# Mutations in a nanobody directed at a DUF3572 domain-containing protein

The nanobody (VHH) covered a largely helical surface, flanked by loops, on a DUF3572 domain-containing protein from Erythrobacteraceae. Every structure and binding outcome below was predicted from a modeled interface, not measured. Residues were numbered sequentially along each chain rather than by an antibody convention.

Target sequence: MGDKYSYEKAFTIPQPPDSRFEDNSLSAQTLALAAIGWLVGDAERAERYMAMTGLDPDALRNGLADDAVLASILEFLTNYEPDLIKAAEALATTPEEIVAAHQELAQ

Starting binder sequence: EVQLVESGGGVVQPGGSLRLSCAASGFTISDNNMYWYRQAAGIERELIAAILLMDLTYYVDSVKGRFTISRDNSENTMYLQMNSLRAEDTGLYYCARLEDPGRYNPVRNKLIWGQGTLVTVSS

Modelled complex:
């Protein structure tokens, strides 16, 4: 005979905190991944990034879980203000948030 | 109107497999960086996988080698294949993308989420 205390009672995932009253900022990792996605969409920008870091396309593709690689894209942006401003606009964030995310990943 | 709808969650035993789907409407999934997050009881949502432009993929260490993110552009759908499931994989799974910058105040960065699909891994 099956127990009628089914799925509904045995496990409940709490609702997340009400996000309207909590910080909605992206994690530094999510922001860095978004920046890499934005960067690879422009061949000239991607070439400058790879020249700066010495990464080739395969190294970038294989390194996305490495915080050093993620930090390097944010460093690239912080070292060239025109790209930093464009990236902030494209990512719906601010230059200050990108700088803060870089600091977080570089620790 | 941008919408994301997750499906494919369920109850599975440890070592089992599930495939989650994220059906997108109002935008083209291949033109966007797409993310999978999960939320276990008592903790905040965590990023677990991403698929970026040029099909660059990211996985958090705890799922790397077990989970595979992909997308089918003809169905405008992203997938998460979950193999070798463990009890700690239990949680609510969300797909997400960034909100469009031209429609929102950039003071706070936001993700657009689906409703979530529940995955329960229990012995």
């Amino acid at each position: 005979m099956g127990d009628k205390y089914s799925y509904e009672k045995a496990f409940t995932i709490p609702q997340p905190p009400d996000s309207r009253f909590e910080d909605n900022s992206l994690s530094a990792q999510t922001l860095a991944l978004a920046a890499i996605g934005w960067l690879v969409g422009d061949a000239e920008r991607a070439e400058r990034y790879m020249a700066m870091t010495g990464l080739d396309p395969d190294a970038l593709r294989n390194g996305l879980a490495d915080d050093a690689v993620l930090a390097s894209i944010l460093e690239f942006l912080t070292n060239y203000e025109p790209d930093l401003i464009k990236a902030a606009e494209a990512l719906a964030t601010t230059p200050e948030e990108i700088v803060a995310a870089h600091q977080e990943l570089a620790q | 109107e941008v919408q994301l709808v997750e499906s494919g969650g369920g109850v599975v035993q440890p070592g089992g497999s599930l495939r989650l789907s994220c059906a997108a409407s109002g935008f083209t999934i291949s033109d966007n960086n797409m993310y999978w997050y999960r939320q276990a009881a008592g903790i905040e949502r965590e990023l677990i996988a991403a698929i970026l432009l040029m099909d660059l993929t990211y996985y958090v260490d705890s799922v790397k080698g077990r989970f595979t993110i992909s997308r089918d552009n003809s169905e405008n759908t992203m997938y998460l294949q979950m193999n070798s499931l463990r009890a700690e994989d239990t949680g609510l799974y969300y797909c997400a993308r960034l909100e469009d910058p031209g429609r929102y105040n950039p003071v706070r960065n936001k993700l657009i989420w689906g409703q979530g699909t529940l995955v329960t891994v229990s012995s």

In the starting model, binder N33, Y35, Y37 and L47 met the helix bearing target T30 and A34. CDR2 lay over target L33, V40, R61, L64 and A65, while CDR3 reached target N24, L26, A90 and L91. Each mutant was built on and compared with the baseline, the best design up to that point.

## N109Y

With N109Y, the predicted hold of the binder on the target was essentially unchanged. The CDR3 asparagine had only grazed target N24, whereas the tyrosine lay against target A92, T93 and E97 in a shifted pose. The ring's added contacts brought no clear benefit, and the starting design remained the baseline.

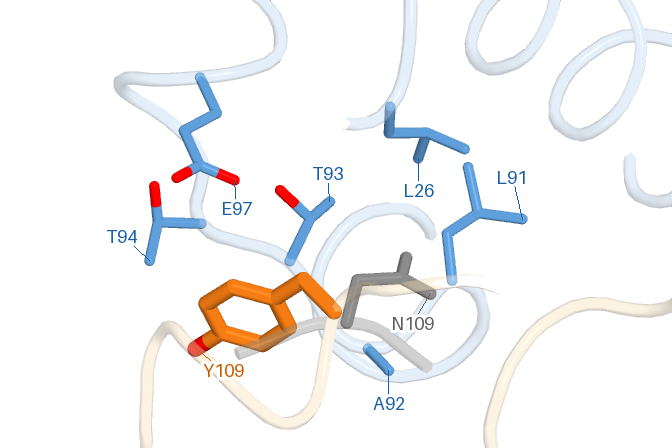
N109Y, with the old side chain in gray, the new one in orange, and target residues including A92, T93 and E97 in blue. In every panel, a dashed line is a polar contact in that particular model; some don't hold up in repeat predictions, and the text doesn't count them.

## L111I

When the binder took on L111I, its engagement with the target was predicted to be preserved. Leucine and isoleucine both rested against target L26 from this CDR3 position. The two are equal in size and similarly hydrophobic, so the contact apparently tolerated a different branch point. The baseline kept leucine.

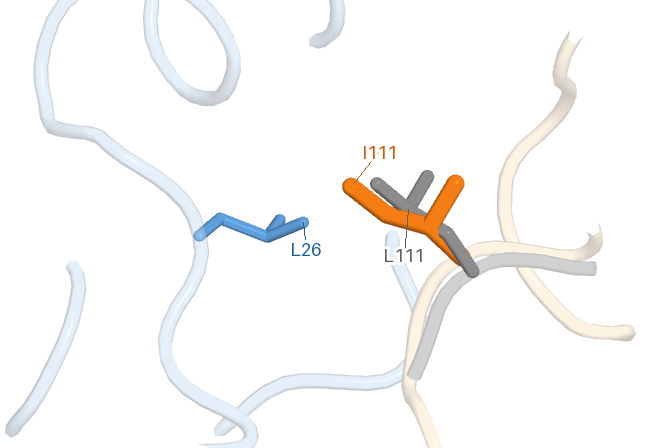
L111I beside target L26.

## N33Y

N33Y likely disfavored complex formation and was not retained. The CDR1 asparagine had formed a hydrogen bond to the backbone of target A34, and the tyrosine mutant could not be placed reliably. A short amide can approach a helix backbone closely, and a bulky ring may have fitted that space poorly.

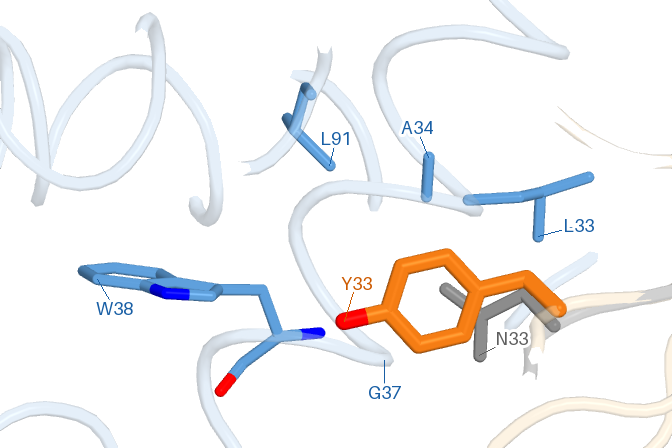
N33Y near target L33, A34, G37 and W38.

## V107I and N109A

With V107I and N109A together, the modeled hold on the target tightened. In CDR3, V107 had made no consistent contact and N109 had only brushed target N24. The pose shifted, leaving I107 in light contact with target T93, T94 and E97, while A109 sat against target L26 and used its backbone to hydrogen-bond to target T93 and E97. Binder R108 also came to rest on target E97.

A small side chain at position 109 may have let the main chain approach the target, although neither mutation was tested alone. Both entered the baseline.

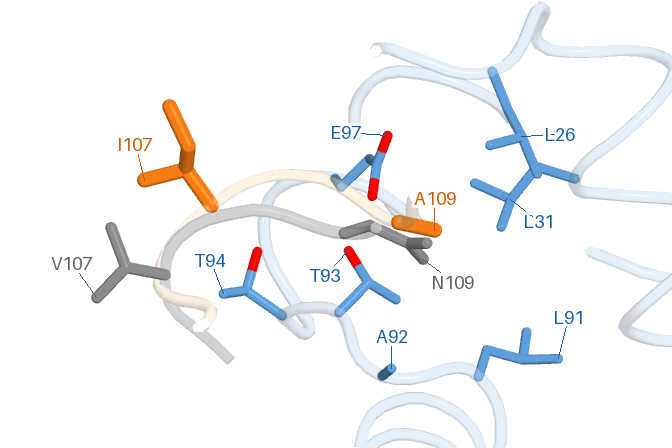
V107I and N109A with target L26, T93, T94 and E97.

## Y35P

Once the binder took on Y35P, its predicted engagement was severely impaired. The CDR1 tyrosine had leaned on target T30, and no dependable arrangement emerged for the mutant. Proline removes both the aromatic ring and a backbone hydrogen-bond donor, so it may have cost the contact and disturbed the underlying strand. It was discarded.

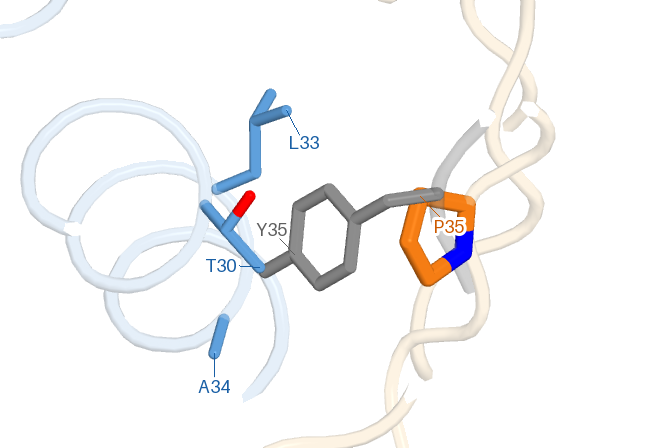
Y35P facing target T30, L33 and A34.

## N33F

N33F likely disfavored complex formation by a wide margin. The hydrogen bond to the backbone of target A34 gave way to ring contacts with target A34, G37 and W38. Elsewhere, the backbone of binder D55 gained a hydrogen bond to target R61, and binder L53 lost contact with target G37. As with tyrosine, an aromatic ring seemed a poor substitute for the compact polar group, and N33 stayed.

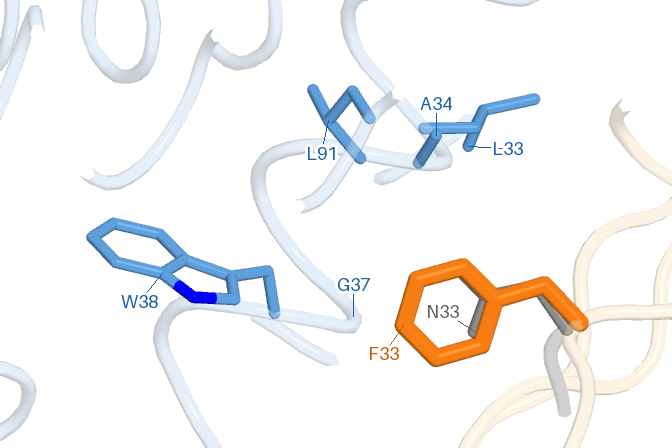
N33F among target A34, G37 and W38.

## L98N

With L98N, the predicted hold on the target loosened greatly. This CDR3 leucine had nestled against target L26 and L91, and the mutant's position on the target was uncertain. Asparagine is close to leucine in size, which suggested that the problem was a polar amide facing hydrophobic side chains that could not hydrogen-bond to it. Leucine was kept.

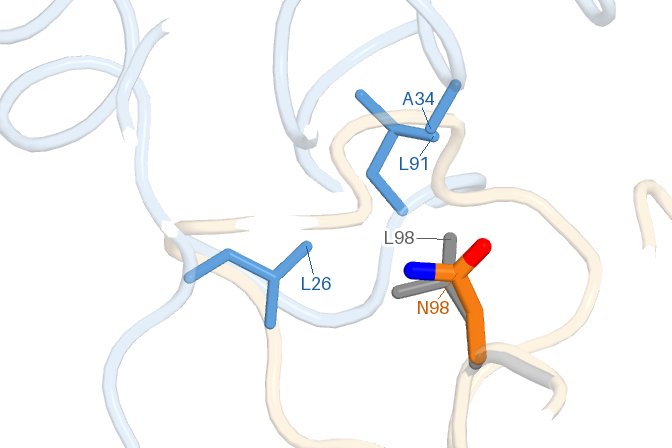
L98N laid onto the earlier design's pose, with target L26, A34 and L91.

## Y58G

When the binder took on Y58G, its engagement was expected to be much weaker. The CDR2 tyrosine had hydrogen-bonded to target Q29 and covered target L33 and A65, while the glycine mutant yielded no trustworthy pose. Removing the side chain probably forfeited both the polar and the nonpolar contacts, and may have made the strand more flexible. The baseline stood.

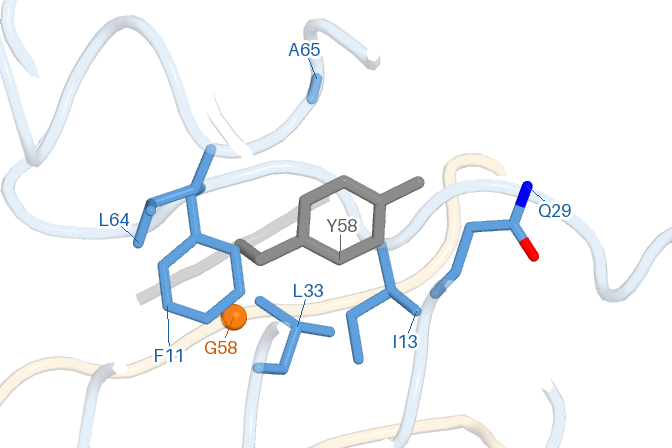
Y58G with target Q29, L33, L64 and A65.

## R108K

R108K likely favored complex formation and was carried forward. Arginine and lysine both lay against target E97, keeping a positive CDR3 charge beside the acidic side chain, and binder P106 gained a contact with target T93. The slimmer lysine may have let the loop settle better, but its own contacts did not explain the gain.

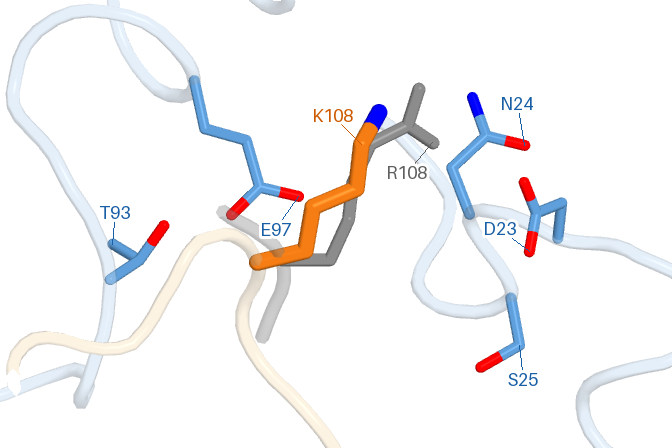
R108K near target N24, T93 and E97.

## L98P and A109G

With L98P and A109G, the computed hold on the target loosened sharply. Binder L98 had contacted target L26 and L91, and A109 had combined packing against target L26 with a main-chain hydrogen bond to target E97. The double mutant could not be positioned with confidence. Both changes reduced hydrophobic surface and could have reshaped CDR3, so neither could be singled out, and neither was kept.

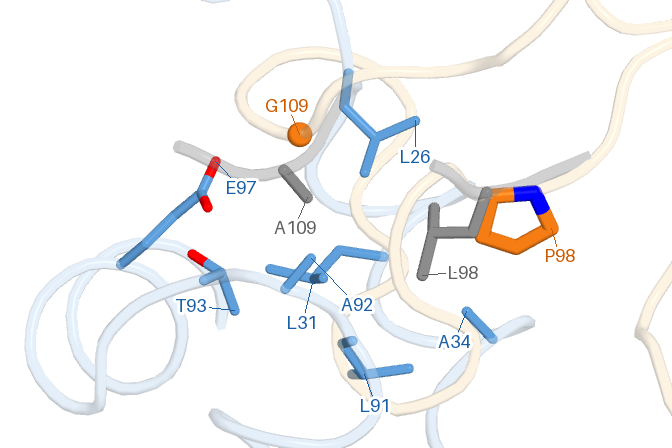
L98P and A109G laid onto the earlier design's pose, with target L26, L91 and E97.

## N33Y on the updated baseline

When the binder took on N33Y again, now alongside the retained CDR3 mutations, its predicted engagement was greatly impaired. Asparagine had still bonded to the backbone of target A34, and tyrosine again left the pose unresolved. The changes in CDR3 had evidently not made a large ring acceptable at this CDR1 site, so the baseline was unaltered.

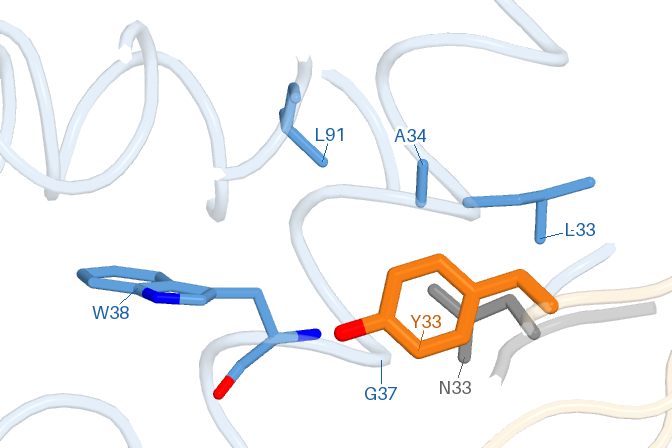
N33Y with target A34, G37, W38 and L91.

## L53N

L53N likely favored complex formation and joined the baseline. The CDR2 leucine had touched target G37, while asparagine reached both target G37 and V40. Binder P106 lost its contact with target T93. Glycine leaves the backbone of a helix relatively exposed, so a small polar amide may have suited this spot better than a branched hydrocarbon.

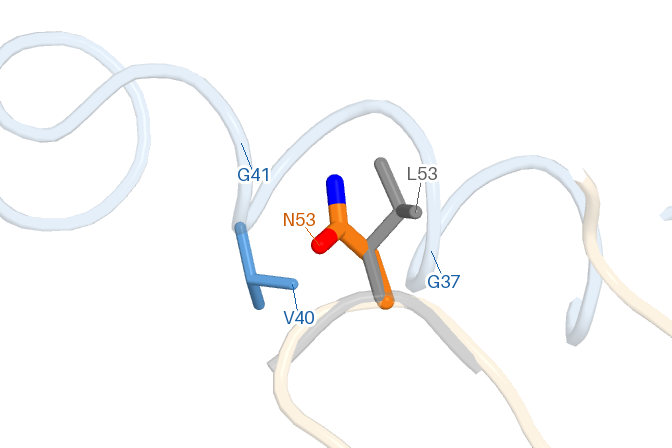
L53N beside target G37, V40 and G41.

## A109G

With A109G alone, the modeled hold on the target loosened. Alanine's contact with target L26 and its backbone hydrogen bond to target E97 were replaced, in a shifted pose, by a bond from the glycine backbone to target N24. Binder W113 gained contact with target E22, but binder P106 left target A92 and binder K108 left target E97. The methyl group probably helped seat CDR3, through packing or by limiting flexibility, and alanine was retained.

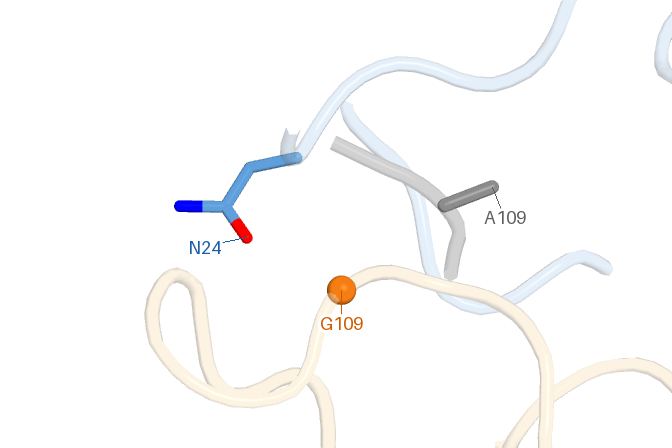
A109G near target N24, with the old binder laid onto the new pose.

## N53Y and P106L

When the binder took on N53Y and P106L, its engagement was predicted to be heavily impaired. In CDR2, tyrosine kept the contact with target G37 but exchanged target V40 for G41. In CDR3, proline had rested on target A92, whereas leucine only skimmed target T93 and T94. Binder Y35 also lost a hydrogen bond to the backbone of target A34. The large ring may have crowded the helix, though the two effects were not separated. Both mutations were dropped.

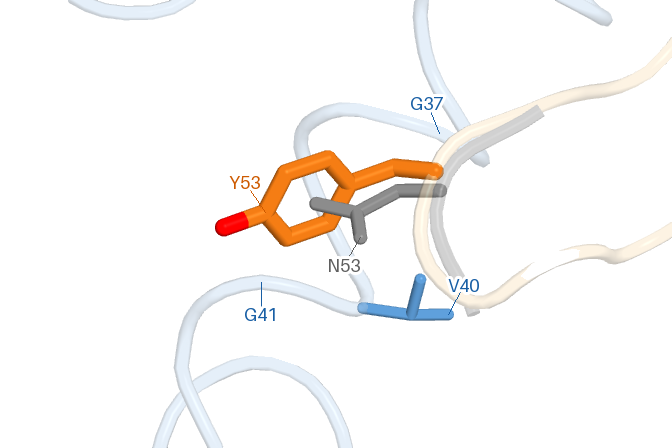
N53Y near target G37, V40 and G41, with the old binder laid onto the new pose.

## P106R

P106R likely left complex formation about as favorable as before. Proline had sat against target A92, and arginine made only glancing contact with target A92, T93 and T94. Tolerance of so different a side chain suggested that this CDR3 position lay at the edge of the interface and contributed little. The baseline kept proline.

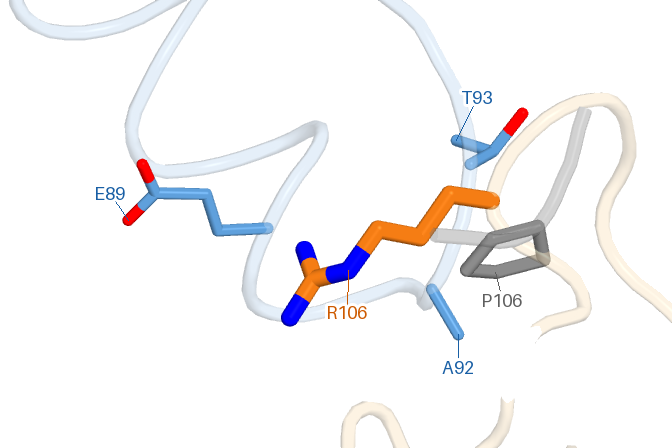
P106R near target E89, A92 and T93, with the old binder laid onto the new pose.

## Y58P

With Y58P, the predicted hold on the target became far looser. In this baseline the tyrosine had spanned target L33, L64 and A65, and proline reached only the first two. A new main-chain hydrogen bond between binder A109 and target L26 did not compensate. Together with the glycine result, this suggested that the hydrophobic patch needed a large side chain, although either substitution could also have disturbed the binder's backbone. Tyrosine stayed.

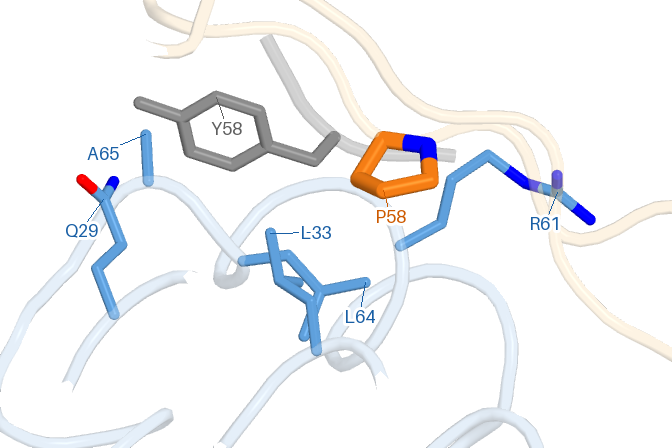
Y58P with target Q29, L33, L64 and A65.

## L111P

Once the binder took on L111P, its computed engagement was impaired. Leucine had pressed against target L26, while proline made only faint contact with target S25 and L26. Because isoleucine had been tolerated, the position appeared to need an aliphatic side chain with enough reach, or a backbone free of proline's constraint. The mutation was set aside.

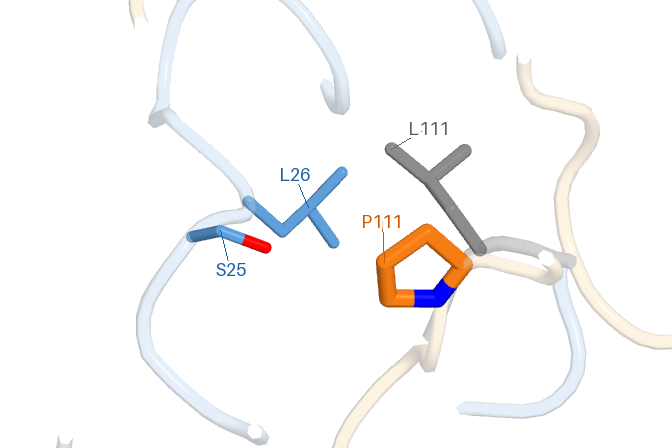
L111P beside target S25 and L26.

## Y35F

Y35F likely favored complex formation and was adopted into the baseline. The tyrosine had packed against target T30 and hydrogen-bonded to the backbone at target T30 and A34, and phenylalanine kept only the packing. Binder L111 gained a main-chain hydrogen bond with target N24. A buried hydroxyl must give up its bonds to water, so its bonds to the target may not have repaid that cost. Set beside Y35P, the result pointed to the ring as the useful part.

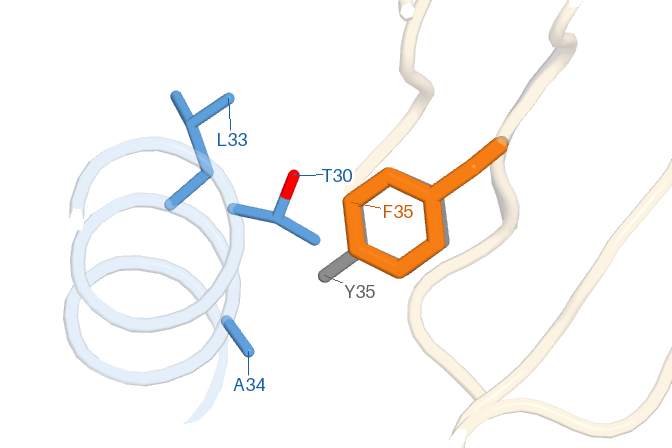
Y35F facing target T30, L33 and A34.

## P106Q

With P106Q, the modeled hold on the target was about the same. In this baseline, proline had lightly touched target A92, T93 and T94. Glutamine lay against target A92 and hydrogen-bonded to its backbone, the pose shifted, and the backbone of binder D55 bonded to target R61. The added bonds gave no clear advantage, perhaps because water competes well at the rim of an interface. The mutation was not carried forward.

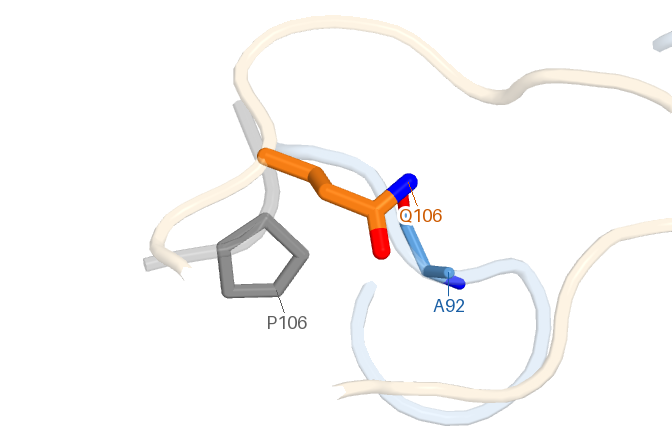
P106Q near target A92, with the old binder laid onto the new pose.

## The resulting design and the target's preferences

The best design carried Y35F, L53N, V107I, R108K and N109A, and was predicted to bind far better than the starting nanobody.

Final binder sequence: EVQLVESGGGVVQPGGSLRLSCAASGFTISDNNMFWYRQAAGIERELIAAILNMDLTYYVDSVKGRFTISRDNSENTMYLQMNSLRAEDTGLYYCARLEDPGRYNPIKAKLIWGQGTLVTVSS

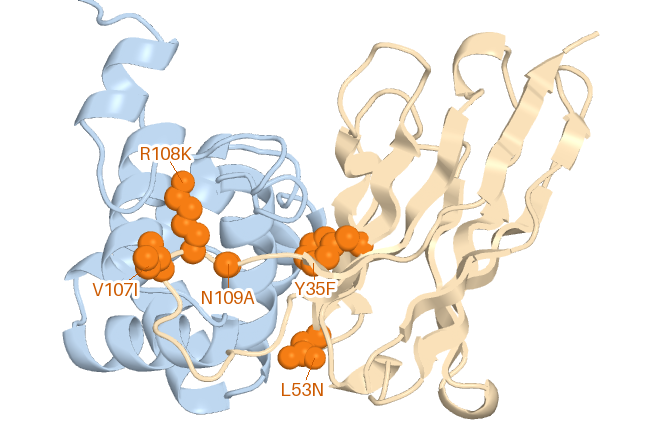
The whole final complex, with the target in pale blue, the binder in pale orange, and side chains that differ from the start as orange spheres.

Along the target helix from Q29 to G41, the predictions favored small amides facing the backbone and aromatic rings over side chains. In the confidently modeled final complex, binder N33 and N53 hydrogen-bonded to the backbone of target A34 and G37, respectively. Binder F35 covered target T30, and binder Y58 bonded to target Q29 while spanning target L33, L64 and A65. Binder Y37, L47, L52, M54 and L56 also lined this surface but were never varied.

In CDR3, the predictions favored hydrophobic side chains around target L26: leucine at binder position 98, leucine or isoleucine at 111, and alanine at 109. The backbone of binder I107 and A109, introduced as a pair, bonded to target T93, T94 and E97, and lysine was preferred to arginine at binder position 108. Position 106 accepted proline, arginine or glutamine about equally.

The predictions argued against aromatic rings at binder position 33, a polar amide at 98, glycine at 58 or 109, and proline at 35, 58 or 111. L98P, N53Y and P106L appeared only in unfavorable double mutants, so their individual effects remained uncertain. Overall, the models favored side chains matched to the local size and polarity of the target, and extra contacts or hydrogen bonds alone did not reliably improve predicted binding.